# Mutations in a minibinder against ribosomal protein uL5

A phenylalanine on a loop offers an aromatic surface amid the arginines and glycines of this binding site. It belongs to the target, large ribosomal subunit protein uL5 from Desulfosudis oleivorans.

Target sequence: MSSFKEFYTTEVVPKLQETFGYKNVMQIPKLEKIVLNMGLGEAISNIKIIDSAVEELKLISGQQPVIRRARKSIAAFKLRQGMPVGCMVTLRHERMYDFFNKLVNIALPRVRDFRGISGQAFDGQGNYTLGVREQIIFPEIEYDKIDKIKGLNITIVTSVQKDDEARELLRLMGMPFKN

Starting design, a 94-residue minibinder: DELDLADYPIEGAEDEEAAQIALFIVFLEHFNEFGETWKDEKKFVKFLTKIPGVSKKMAKAIYKFVQRVYKKVGNPGKLYRVLSRALEKKFLIN

Every structure and every verdict on binding here comes from calculation, not experiment. Each variant adds one binder mutation to the best design so far and is compared with that design.

1. What does E88L, in helix 4, do to the starting design? It makes a far poorer predicted binder. The binder's Glu88 forms a salt bridge with the target's Arg68, and with leucine there the model cannot place the binder reliably. A hydrocarbon side chain offers arginine neither an opposite charge nor a hydrogen bond, which probably explains the loss. Glu88 stays.

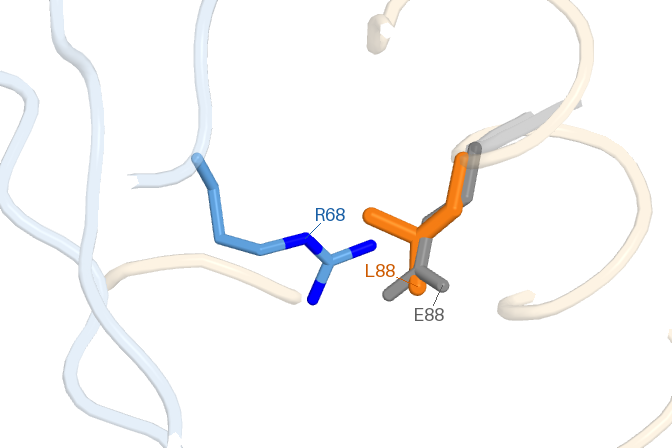
E88L is shown beside the target's Arg68, with the old side chain gray, the new one orange and the target blue. Only one of the repeated predictions is pictured each time, with dashes for its possible hydrogen bonds; the description keeps to bonds found in a majority of the models.

2. How does L28K, which puts a positive charge in helix 1, fare? Predicted binding is about the same. The binder's Leu28 rests against the target's Gly39 and Val85 and shares a backbone hydrogen bond with Gly39. Lysine trades these for contact with the target's Leu40, which the binder's Phe24, Ile25 and Glu29 now also reach, while its Phe31 leaves the target's Asn153. Gains and losses seem to cancel, and the mutation is not kept.

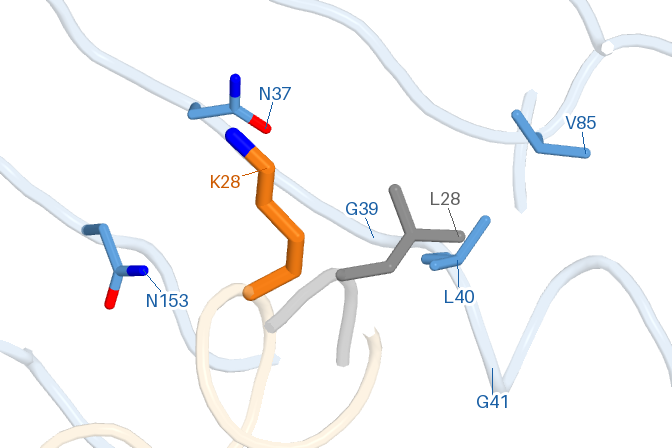
L28K is shown with the target's Gly39, Leu40 and Val85.

3. What about L28Q, a neutral amide at the same position? This variant is predicted to bind better. Glutamine gives up leucine's packing but keeps the backbone bond to the target's Gly39 and adds a hydrogen bond to its Asn37. The binder's Glu29 also settles against the target's Gly39 and Leu40, and the binder's Asn32 bonds to the target backbone at Gly131. An amide appears to suit this partly polar patch, and L28Q is carried forward.

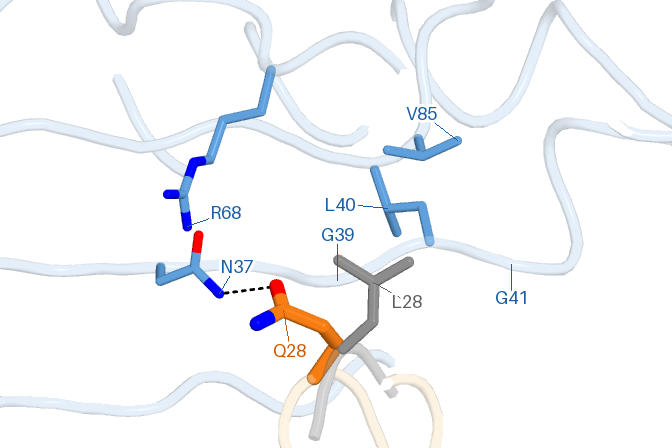
L28Q is shown with the target's Asn37, Gly39 and Val85.

4. Next along helix 1, what follows from E29Q? The calculation strongly disfavors it. Like the glutamate, the glutamine lies against the target's Gly39 and Leu40 and bonds to the backbone of Gly41, which it now packs against too. Elsewhere, the binder's Lys90 comes near the target's Lys72, a possible repulsion. These small shifts do not explain so large a drop. Glu29 stays.

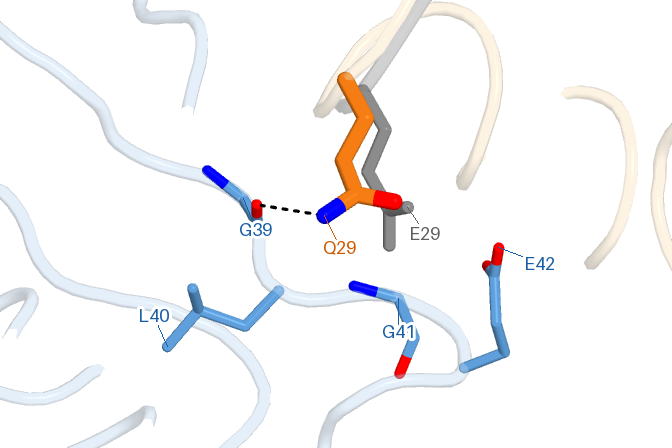
E29Q is shown with the target's Gly39, Leu40, Gly41 and Glu42.

5. How does the model judge G77K, in helix 4? It finds the variant much less likely to bind. The binder's Gly77 only grazes the target loop from Gln120 to Asp123, and with lysine no dependable complex emerges. There may be too little room for a long side chain, even one whose charge complements that aspartate. Glycine is retained.

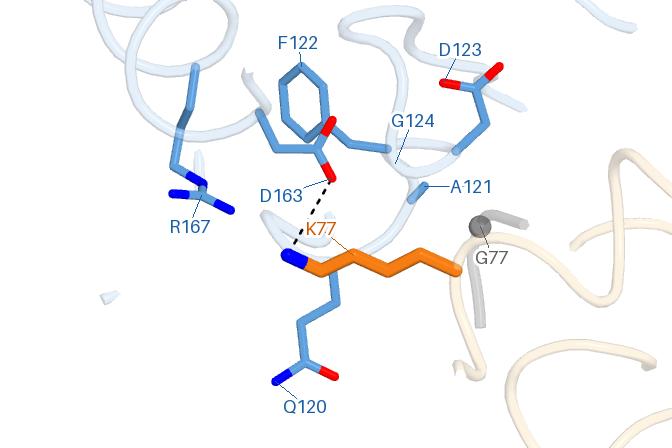
G77K is shown with the target's Gln120, Ala121, Phe122 and Asp123.

6. What happens when F31L replaces a ring in helix 1 with a branched side chain? The result is a better predicted binder. The binder's Phe31 lies across the target's Thr129, Leu130, Gly131 and Asn153, whereas leucine in this variant touches only Asn153. The contacts alone do not explain the gain, though a smaller hydrophobic group may fit these strands more comfortably. F31L joins the best design so far.

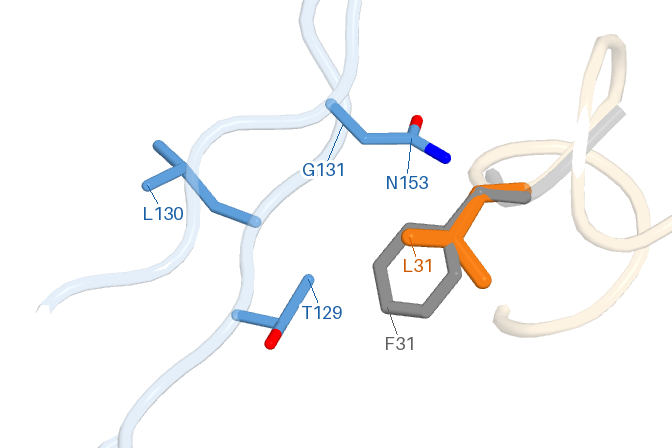
F31L is shown with the target's Thr129, Leu130, Gly131 and Asn153.

7. And if L31G removes that side chain altogether? The design is predicted to bind far worse. Leucine's packing against the target's Asn153 is gone, and the binder's placement becomes uncertain. Glycine both empties the space and tends to destabilize helices, so either effect could be responsible. Leu31 remains.

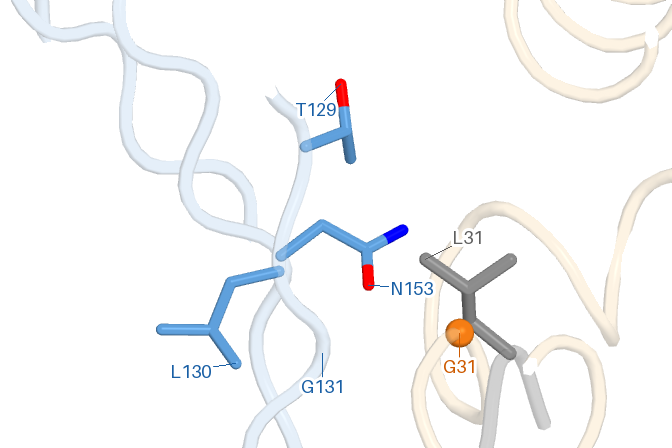
L31G is shown with the target's Thr129, Gly131 and Asn153.

8. One helical turn further on, what does G35Q do? It is favored by the calculation. The binder's Gly35 has no lasting contact with the target, but glutamine hydrogen-bonds to the target backbone at Thr129 and Gly131. The binder's Asn32 also gains a hydrogen bond to the target's Arg133. The amide seems to have the reach to satisfy exposed backbone groups on this strand, and G35Q is kept.

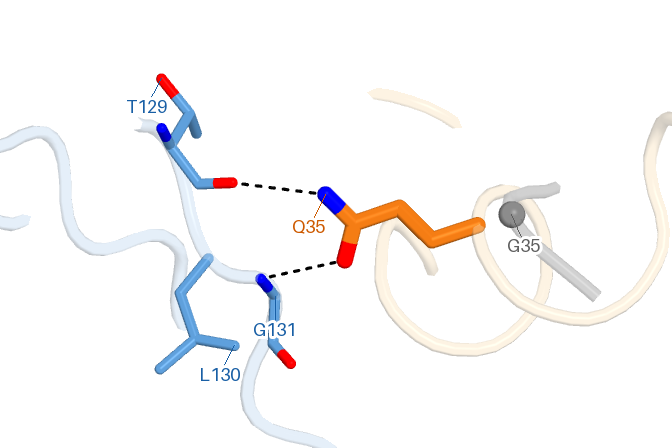
G35Q is shown with the target's Thr129, Leu130 and Gly131.

9. Does A22M, a longer hydrophobic side chain in helix 1, change the prediction? It leaves modelled binding about level. The binder's Ala22 just brushes the target's Phe77. Methionine packs against that ring, as the binder's Ala18 now does, but its Ile25 loses hold of it. One contact apparently substitutes for another, and Ala22 stays.

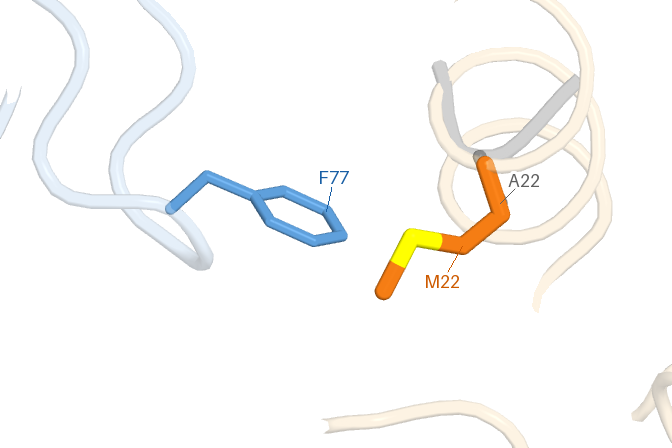
A22M is shown with the target's Phe77.

10. What is the effect of L92F, in the binder's closing loop? By the model, binding becomes far less likely. Leucine packs against the target's Arg68, and its backbone bonds to the target's Arg71. Phenylalanine keeps both contacts and reaches the target's Val85, while the binder's Lys90 no longer sits near the target's Lys72. Nothing here accounts for the penalty, although the rigid ring might strain the fit. The mutation is dropped.

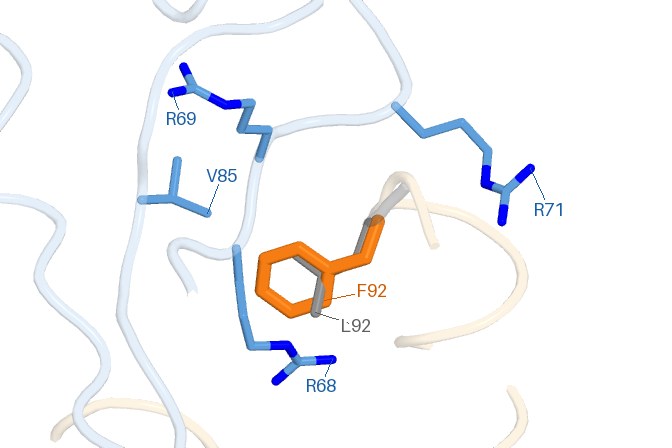
L92F is shown with the target's Arg68, Arg71 and Val85.

11. How does I21Y, an aromatic residue early in helix 1, compare? It is predicted to bind better. The binder's Ile21 touches the target's Ile74 and Phe77, and tyrosine holds both while extending to Leu79 in the same loop. The broader side chain probably covers this hydrophobic patch more fully. I21Y is carried forward.

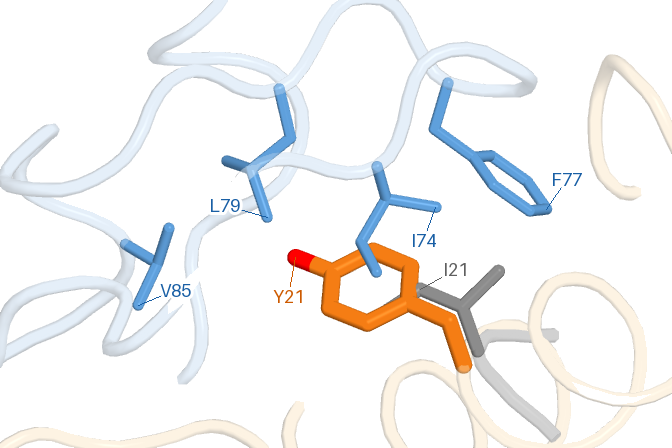
I21Y is shown with the target's Ile74, Phe77 and Leu79.

12. What does tyrosine do later in that helix, as E36Y? The calculation has no clear preference. The binder's Glu36 forms a salt bridge with the target's Arg133, whereas tyrosine finds no consistent partner. The bridge may be dispensable because the binder's Asn32 and Glu33 also engage that arginine. Glu36 stays.

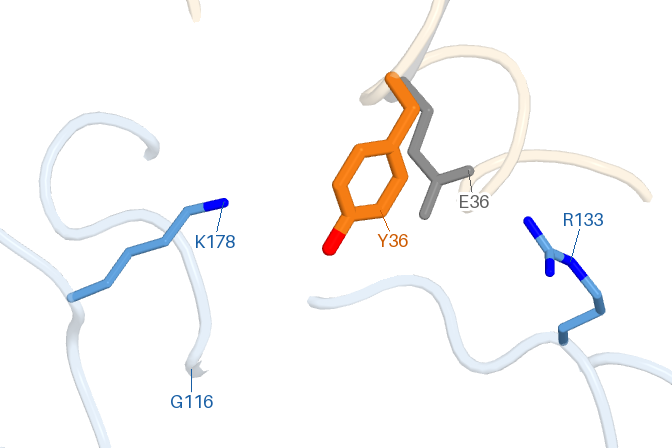
E36Y is shown with the target's Gly116, Arg133 and Lys178.

13. Does P76A, in helix 4, make a difference? Predicted binding hardly moves. The binder's Pro76 only skims the target's Gln120, and alanine makes no persistent contact. The position seems peripheral to the interface, and the mutation is set aside.

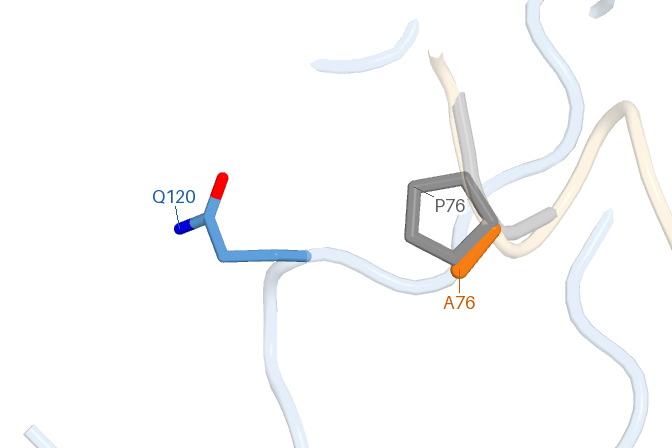
P76A is shown with the target's Gln120.

14. Back in helix 1, how does E29S fare? It is about as likely to bind, by the model. Glutamate's packing on the target's Gly39 and Leu40 and its bond to Gly41 give way to a serine hydrogen bond with the Gly39 backbone. The binder's Tyr21 now bonds to the target backbone at Gly41, and the binder's Ile25 meets the target's Gly41 and Glu42. These neighbors may compensate. Since serine is also neutral, lost charge alone is unlikely to explain E29Q, although that mutation sits in an earlier design. Glu29 is retained.

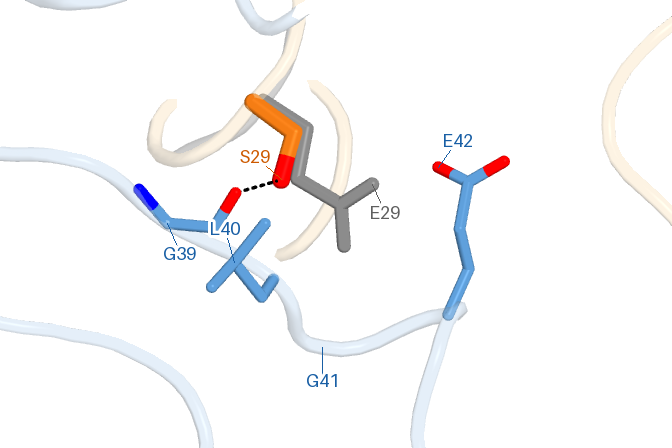
E29S is shown with the target's Gly39, Gly41 and Glu42.

15. What comes of N32F, which swaps an amide in helix 1 for a ring? The variant is a comparable predicted binder. The binder's Asn32 packs against the target's Gly131 and Arg133 and hydrogen-bonds to both. Phenylalanine keeps only the packing, and the binder's Glu36 loses its salt bridge to that arginine. A ring lying against arginine may offset the lost polar contacts. Asn32 stays.

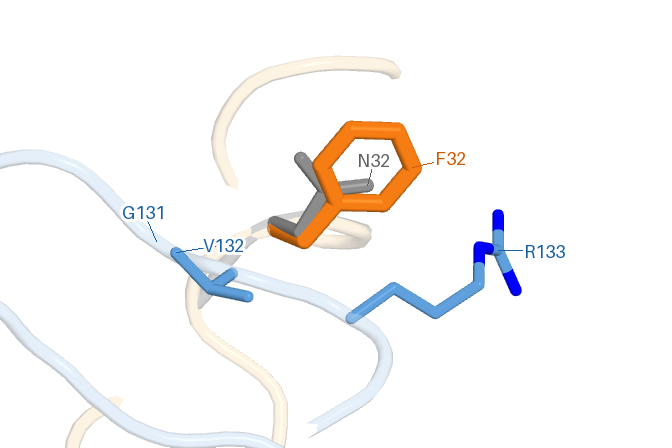
N32F is shown with the target's Gly131, Val132 and Arg133.

16. How does the binder's tail respond to I93H? Computed binding is essentially unchanged. The binder's Ile93 shares a backbone hydrogen bond with the target's Arg69 and lies along Arg69, Ala70 and Arg71. Histidine preserves all but the Ala70 contact, while the binder's Leu92 loses its bond to the target's Arg71. Backbone pairing may matter more here than side chain identity. The mutation is not kept.

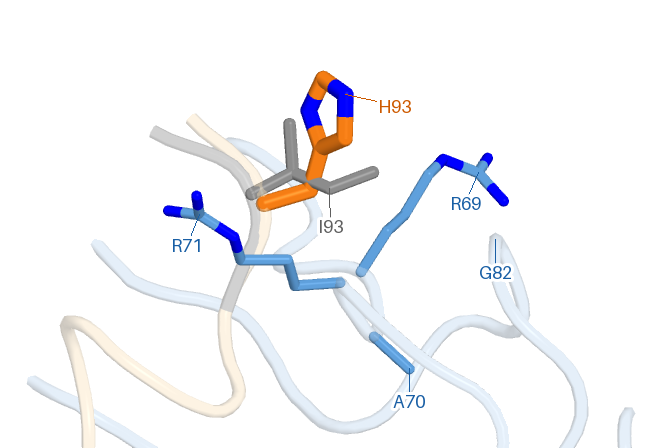
I93H is shown with the target's Arg69, Ala70 and Arg71.

The best design overall is variant 11, which carries I21Y+L28Q+F31L+G35Q and is predicted to bind far better than the start, with a confidently modelled interface.

Final sequence: DELDLADYPIEGAEDEEAAQYALFIVFQEHLNEFQETWKDEKKFVKFLTKIPGVSKKMAKAIYKFVQRVYKKVGNPGKLYRVLSRALEKKFLIN

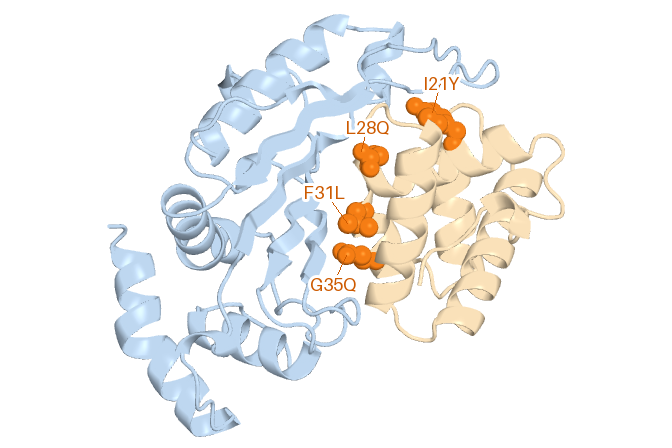
The whole final complex is shown with the target pale blue, the binder pale orange and the side chains that differ from the start as orange spheres.

Against this target, the predictions favor a binder whose helix 1 combines hydrophobic packing with hydrogen bonds. They prefer tyrosine at binder position 21, over the target's Ile74, Phe77 and Leu79, and a medium-sized leucine at 31, against its Asn153. Glutamine suits position 28, where it meets the target's Asn37, and position 35, where it reaches the target backbone at Thr129 and Gly131. Toward the binder's other end, they favor keeping Glu88 and Leu92 on the target's Arg68, with the tail's backbone paired to the target's Arg69 and Arg71.

Binder positions 22, 32, 36, 76 and 93 each accept the one replacement tried, without predicted gain. The calculations argue against leucine in place of the acid at 88, glycine at 31, lysine in place of the glycine at 77, phenylalanine at 92, and glutamine at 29, where glutamate and serine serve about equally.